Changing a Nanobody Against a Surface-Adhesin Protein E-Like Domain

The target is a surface-adhesin protein E-like domain-containing protein from Betaproteobacteria, possibly just one domain of it. The site spans several strands, the loops beside them and part of a helix.

Target sequence: MPTNAPNVVYAIDFDSLERQGDVVRFRDKLTYRVPDRTDSASGRLIKEKHMRRVMQCDRHMQGLLSGALYSDDGHMIEQVSFNAEQLVMSAIPAGSLAEFELNLVCSQPAKATPSANSAQP

Starting nanobody: QVQLVETGGGLVQAGGSLRLSCAASGSIYIISAFGWFRQAPGKEREFVATIRWRDGGTYYADSVKGRFTISRDNGKNMVYLQMHSLKPEDTAIYYCAARNPWLIDLPNTYNYWGQGTQVTVSS

Predicted structure:
Amino acid sequence: MPTNAPNVVYAIDFDSLERQGDVVRFRDKLTYRVPDRTDSASGRLIKEKHMRRVMQCDRHMQGLLSGALYSDDGHMIEQVSFNAEQLVMSAIPAGSLAEFELNLVCSQPAKATPSANSAQP
Amino acid sequence: QVQLVETGGGLVQAGGSLRLSCAASGSIYIISAFGWFRQAPGKEREFVATIRWRDGGTYYADSVKGRFTISRDNGKNMVYLQMHSLKPEDTAIYYCAARNPWLIDLPNTYNYWGQGTQVTVSS
């Protein structure tokens, strides 16, 4: 019987997944069950964090392309976005939640054109 | 990357004061908050205080509220912990920490840590 349910749920948008060689780009989000201000630099209550990420599957590296915080009523509170010069790749530690996400997105088949597969010429 | 270096620890009599400093360097623009944590021998690391980087909003553990003040200087990338009315139970290694809220990790996980500075309060 749980006594402390987790306050957050992470979700990966697998329909957003784009693969180019070793590199995977995708969106994920974090939803708070009870809105929380801890991760808001401005101190406003967050309901959802939306991220667009890049990962290097073989190198076990991650980067943030963009992110946004949304309040419970759906308004954007804060956002960040990065061009190629600003992008910082960080190592993904073994055993981490980030490694779990890496393995999920890196094991997914890339979205293909609807009629292209190994069974169809 | 973000590096954190604490200074200002030492030995002080009960009722005394100390000010800790944390110098931050690197990719500060991704950090939502800085905090101070402490660990006494044989105990788990515990939260002391946090400050949101952009608006300066603060939050304190109940055990230090009214006695400790966290502050920052954005221009110098410095975070401070002013401690007053120190008690022997405040004796611990004090760590500066920073939160990158965009990493995939457990909620409220601080991602960057200094090596710590010792505070000893004699009775």

Every structure here, and every gain or loss in binding, comes from computation and has not been checked by experiment.

The strands present hydrophobic side chains such as target M51, L64, L69, V80 and F82. The helix contributes target L97, A98 and E101, and a polar loop runs through target D36 to R44. The nanobody meets this surface with its three binding loops, CDR1, CDR2 and CDR3.

1. What does Y29G + I30E + A33D + L106G do to the starting design? In CDR1, Y29 rests against target F82, I30 grazes it and A33 has no steady partner, while L106 in CDR3 brushes target L97. Predicted affinity rises, and all four changes are kept. E30 takes over the packing against target F82, and D33 hydrogen-bonds to target S40 despite the like charge of target D39 nearby. Binder S32 also bonds to target E78, and P101 meets target L69. The added polar contacts may outweigh the lost bulk, though no single change can take the credit.

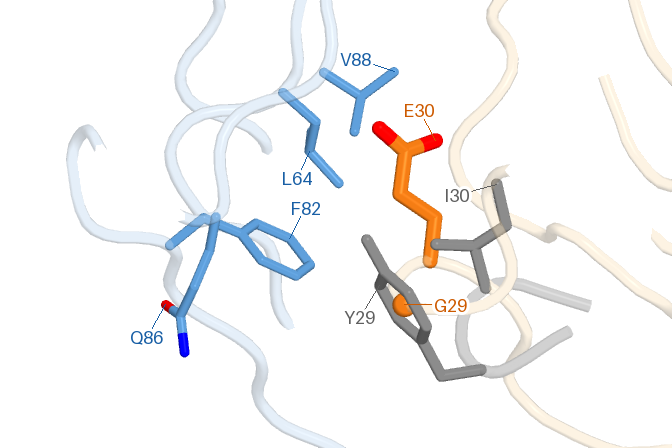
Y29G and I30E beside target L64, F82, Q86 and V88, with old side chains gray, new ones orange and target residues blue. Dashes in these pictures mark polar contacts in a single prediction; the text goes by what most predictions agree on, which may be fewer bonds.

2. How does R52I + I104Y fare? R52 in CDR2 forms salt bridges with target D39 and E78, and I104 in CDR3 sits among target Y10, R53, L97, A98 and E101. The calculation disfavors the pair, so it is dropped. Y104 keeps those neighbors and adds hydrogen bonds to target R53 and E101, but I52 loses the salt bridges, and binder S32 lets go of target E78. Either the lost charge pairing or the larger ring could be responsible.

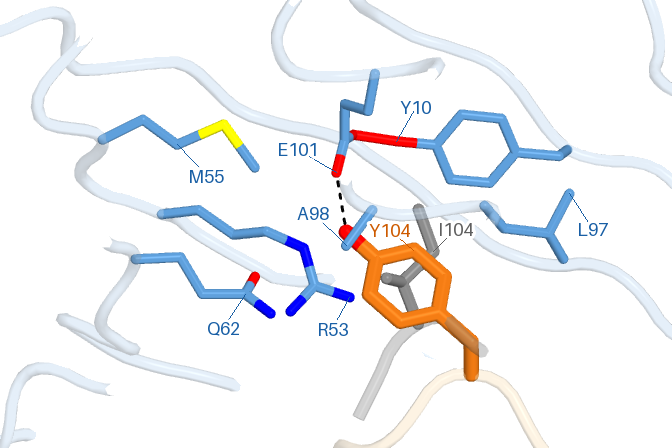
I104Y among target Y10, R53, L97, A98 and E101.

3. What about P107D + Y110F, both in CDR3? P107 has no lasting contact, and Y110 hydrogen-bonds to target S40. The modelled interface improves, making this the best design so far. F110 gives up that bond, D107 lies at the fringe of target R37 and K49, and binder N108 gains a hydrogen bond to the backbone of target T38. An acid near these basic residues may help settle the loop.

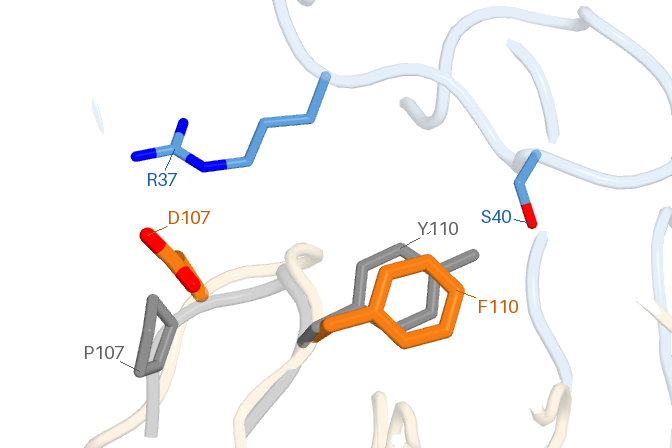
P107D and Y110F with target R37 and S40.

4. What follows from placing two glutamates with D33E + R52E? D33 hydrogen-bonds to target S40, while R52 pairs with target D39 and leans on target A41. Predicted affinity falls, and neither change stays. E52 now bonds to target S40 and D107 pairs with target R37, but E33 has no steady contact, and binder S32, R99 and N108 lose polar links. More negative charge facing target D39 and E78 is a plausible cause.

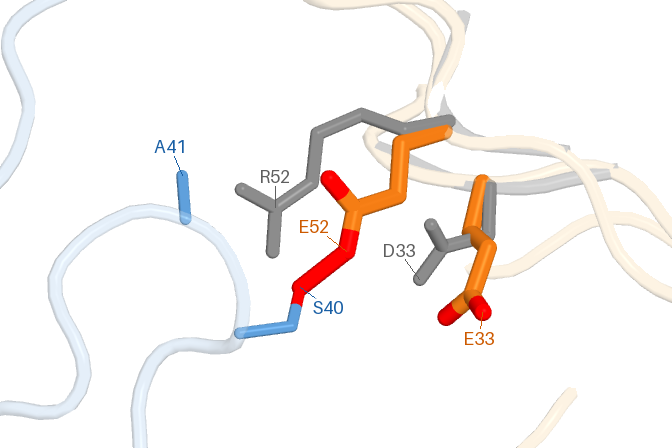
R52E and D33E near target S40 and A41, with the old binder laid onto the new pose.

5. Where does S32G + R99S + D105S + D107Y lead? S32 bonds to target E78, R99 pairs with target D39, D105 bonds to the backbone of target L97, and D107 skims target R37 and K49. This combination is expected to hurt and is set aside. The three smaller residues lose their partners, Y107 only grazes target T3, and the nanobody shifts, bringing its R54 against target E78. Removing so many polar links together probably loosens the original placement.

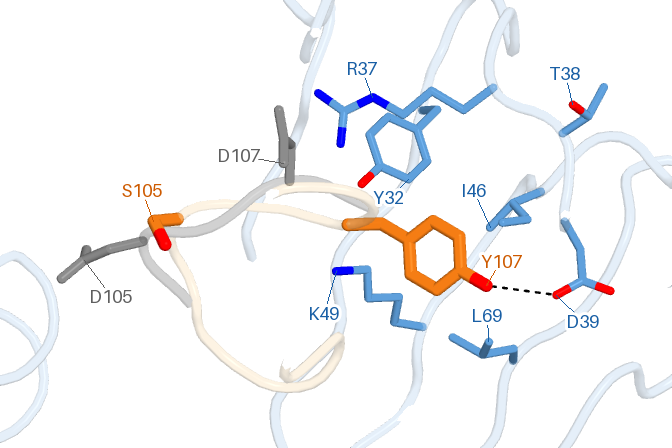
D107Y and D105S, shown with target Y32, R37, D39 and K49.

6. What happens with R52F + W102M? R52 contacts target D39 and A41. W102 in CDR3 lies across target M51, L64, G67, A68, L69 and V80, and its backbone bonds to target R53. The pair is predicted to be severely damaging and is discarded. No reliable placement emerges, so new contacts cannot be read. A flexible methionine probably cannot cover the patch as the broad indole ring does, although R52F may contribute.

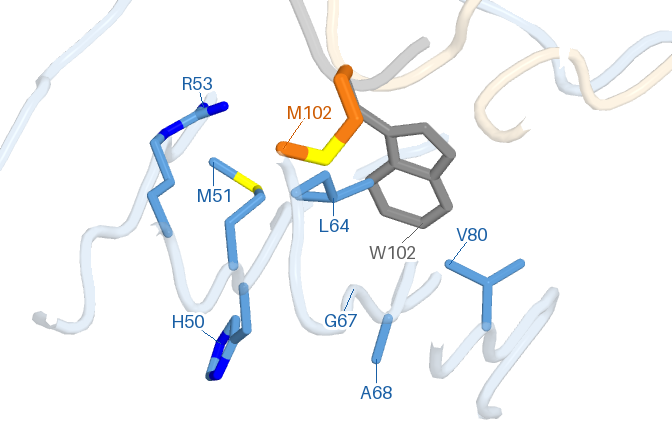
W102M laid onto the earlier design's pose, amid target M51, R53, L64, G67, A68 and V80.

7. How does CDR3 take D107W + N108E? D107 is at the edge of target R37 and K49, while N108 bonds to the backbone of target T38 and touches target I46. The modelled interface deteriorates, so design 3 stands. W107 lies against target V8 and R37, but E108 keeps only a glancing contact with target R37, and binder S32 loses its bond. The added packing apparently does not repay the lost hydrogen bonds.

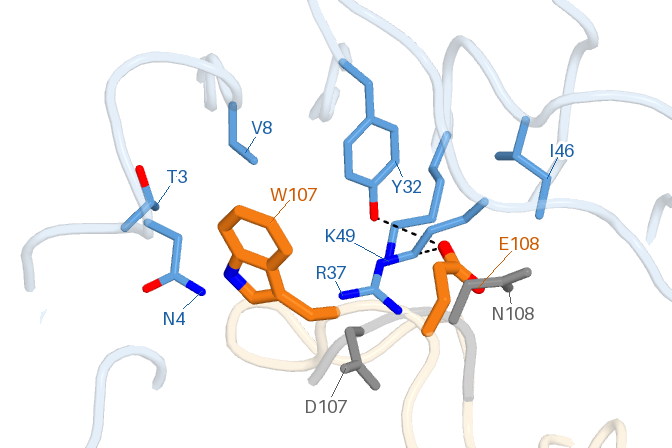
D107W and N108E near target V8, R37, I46 and K49.

8. What if CDR1 receives G29Y + E30N? G29 hardly reaches target F82, and E30 rests on target L64. Predicted affinity falls, and the pair is left behind. The restored tyrosine covers target F82 and Q86, but N30 only brushes target L64 and F82, and binder N108 loses its bond to target T38. The shorter side chain at position 30 may lack the reach of glutamate.

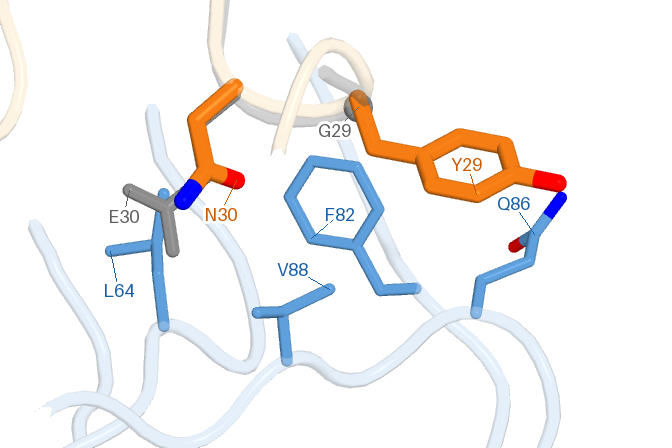
E30N and G29Y beside target L64, F82, Q86 and V88.

9. What comes of E30D + P101H? E30 lies against target L64, and the backbone of P101 in CDR3 bonds to target K49. The pair is predicted to be tolerated, with no clear gain, so design 3 remains the base. D30 moves to target V88 and S90, while H101 keeps the backbone bond, touches target L69 and bonds to target E78. Binder Y59 engages target S40 and S42, but binder S32 and R99 lose their polar links. Gains and losses seem to cancel.

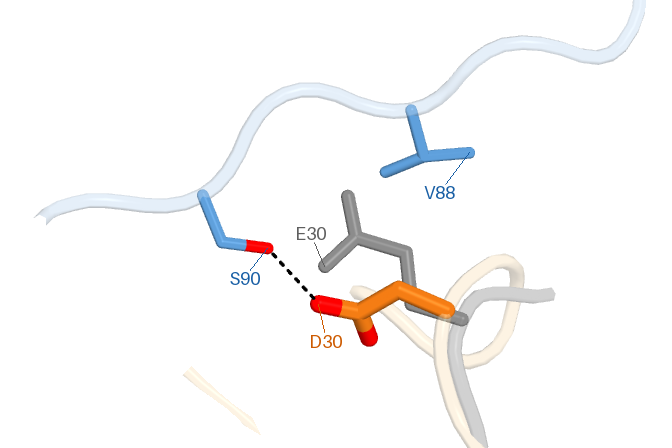
E30D with target V88 and S90, the old binder laid onto the new pose.

10. Which way does S32A + D105Y go? S32 hydrogen-bonds to target E78, and D105 both touches target L97 and bonds to its backbone. This design is disfavored by the calculation and is not kept. A32 scarcely reaches target E78, and Y105 stays against target L97 without the bond. Losing the hydrogen bonds with no new partner in exchange is the likely cost.

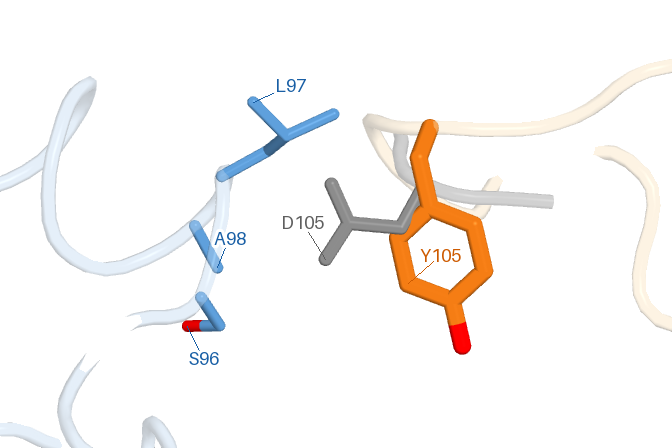
D105Y beside target S96, L97 and A98.

11. What should we expect from G29D + N108Q? G29 grazes target F82, and N108 holds target T38 and I46. The changes are expected to hurt, and both are dropped. D29 settles against target F82, while Q108 loses the asparagine's contacts and just skims target R37. As with E108 earlier, an extra methylene may spoil the fit, though a charge against an aromatic face could also cost something.

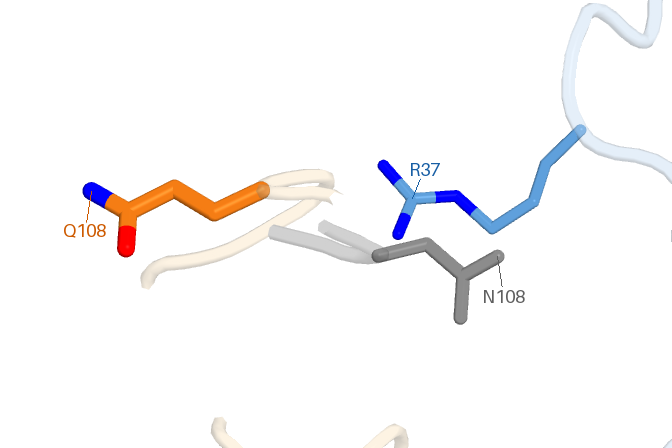
N108Q near target R37, with the old binder laid onto the new pose.

12. How about P101Y + W102Q? The backbone of P101 bonds to target K49, and W102 covers the strand patch around target M51, L69 and V80. Predicted affinity falls sharply, and the design is abandoned. The nanobody cannot be placed with any certainty. Since position 101 accepted histidine and both designs lacking W102 fare very poorly, suspicion falls on swapping the indole for a polar amide, though that change is not isolated.

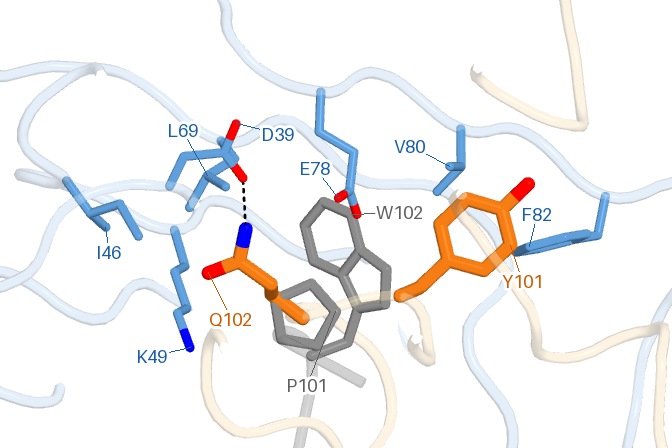
W102Q and P101Y with target K49, L69, E78, V80 and F82.

13. What is the effect of E30S + D107P? E30 rests on target L64, and D107 lightly contacts target R37 and K49. The modelled interface deteriorates greatly, leaving design 3 in place. S30 only brushes target L64, and P107 target K49. Binder D33 and R52 lose their hold on target D39, S40 and A41, while R99 and W102 pick up target E78. Lost reach and charge may rearrange the interface, but the local contacts hardly explain so large a drop.

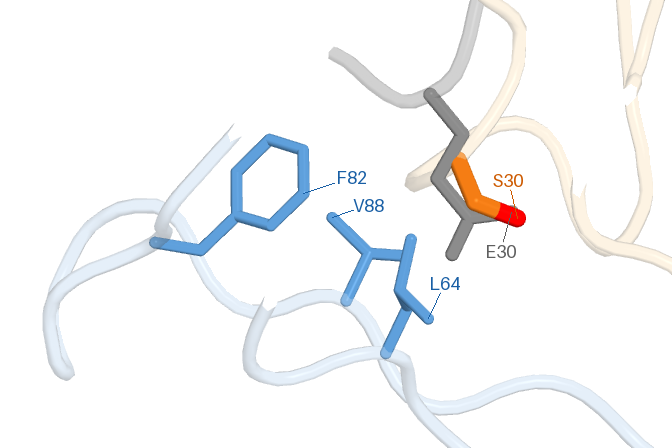
E30S beside target L64, F82 and V88.

14. What if an arginine moves along CDR3, as in R99L + T109R? R99 has a salt bridge to target D39, and T109 has no steady partner. The move is predicted to be advantageous and gives a new best design so far. L99 lies against target T38, R109 against target D39, and binder S27 against target V88. Binder R52 leaves target D39 for the like-charged target R44, and S32 loses its bond to target E78. Close packing along this loop may be worth more than salt bridges, which compete with water.

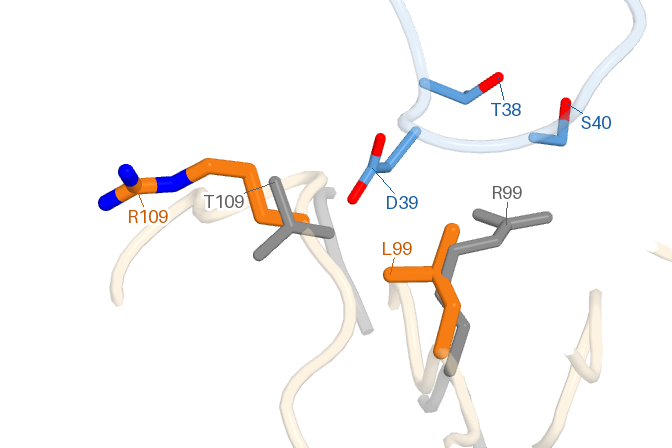
R99L and T109R with target T38, D39 and S40.

15. How does that design respond to R54V + F110N? R54 in CDR2 leans on target E78, and F110 now rests on target D39 and bonds to it through its own backbone. The calculation strongly disfavors the pair, which is rejected. There is no dependable model of the complex to inspect. Smaller side chains may remove support at both acidic residues, along with a positive charge that suited target E78.

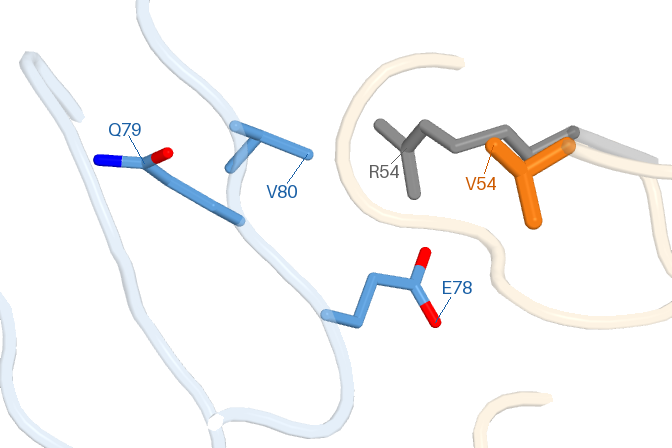
R54V laid onto the earlier design's pose, near target E78, Q79 and V80.

16. What does I28V + R52G bring? I28 in CDR1 makes no steady contact, while R52 bonds to target S42 and presses against target R44. Predicted affinity rises, and both changes are carried forward. Neither new residue holds the target, and binder R54 loses its packing on target E78. Relief of repulsion between the arginines is a reasonable guess. Earlier replacements of R52 came with other changes, and at a stage when it still paired with target D39.

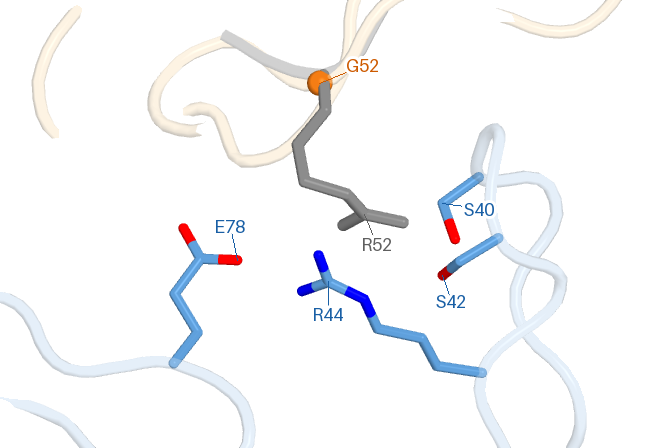
R52G with target S40, S42, R44 and E78.

17. What results from G29Y + D33R + G106S + F110Y? G29 grazes target V80 and F82, D33 rests on target S40, the backbone of G106 bonds to target Y32, and F110 holds target D39. The set is predicted to be damaging and is not adopted. Y29 spreads over target F82, Q86 and V88, R33 pairs with target D39, and S106 keeps the backbone bond. However, binder N108, R109 and Y110 lose most of their grip on target D39, suggesting that the new salt bridge displaces a better arrangement.

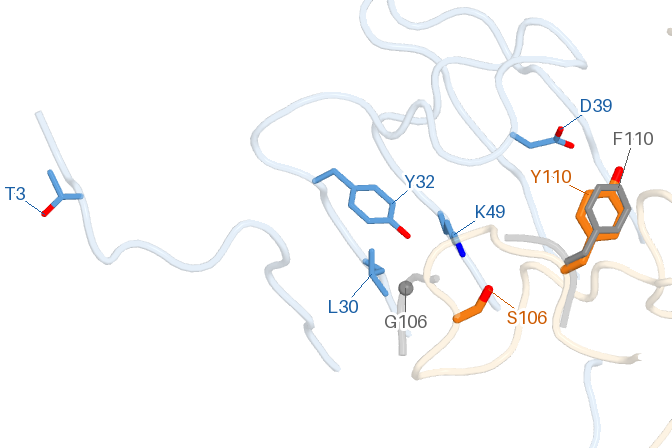
G106S and F110Y with target Y32, D39 and K49.

Design 16 is the best overall, predicted to be far better than the start and modelled with a confident interface. It carries I28V + Y29G + I30E + A33D + R52G + R99L + L106G + P107D + T109R + Y110F.

Final nanobody: QVQLVETGGGLVQAGGSLRLSCAASGSVGEISDFGWFRQAPGKEREFVATIGWRDGGTYYADSVKGRFTISRDNGKNMVYLQMHSLKPEDTAIYYCAALNPWLIDGDNRFNYWGQGTQVTVSS

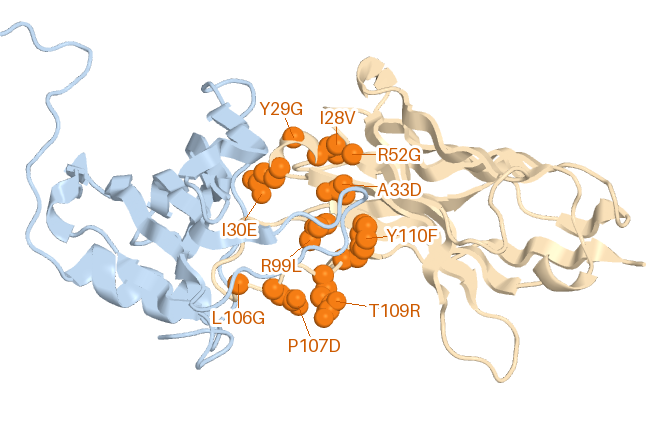
The whole final complex, with the target pale blue, the binder pale orange and side chains that differ from the start as orange spheres.

So what does this target want from a binder? Because changes always came in groups, each preference is an inference. The predictions favor a CDR3 with tryptophan at 102 on the hydrophobic strands, beside a backbone bond from position 101 to target K49, and they retain isoleucine at 104 against target Y10 and the helix. They also favor a close fit to target T38 and D39 through binder N108, R109 and F110, with glycine at 106 and aspartate at 107. Around this core, the favored design has glutamate at 30 reaching target L64 and F82, and salt bridges from binder R54 to target E78 and from binder D55 to target R44.

The predictions argue against replacing W102, lengthening N108, shrinking R54 and F110 together, or stripping several polar contacts at once. They also discourage piling acids near target D39 or leaving an arginine against target R44. Extra aromatic bulk at binder positions 29, 105 or 107 appears only in less favored designs, so a new contact should be weighed against the ones it displaces.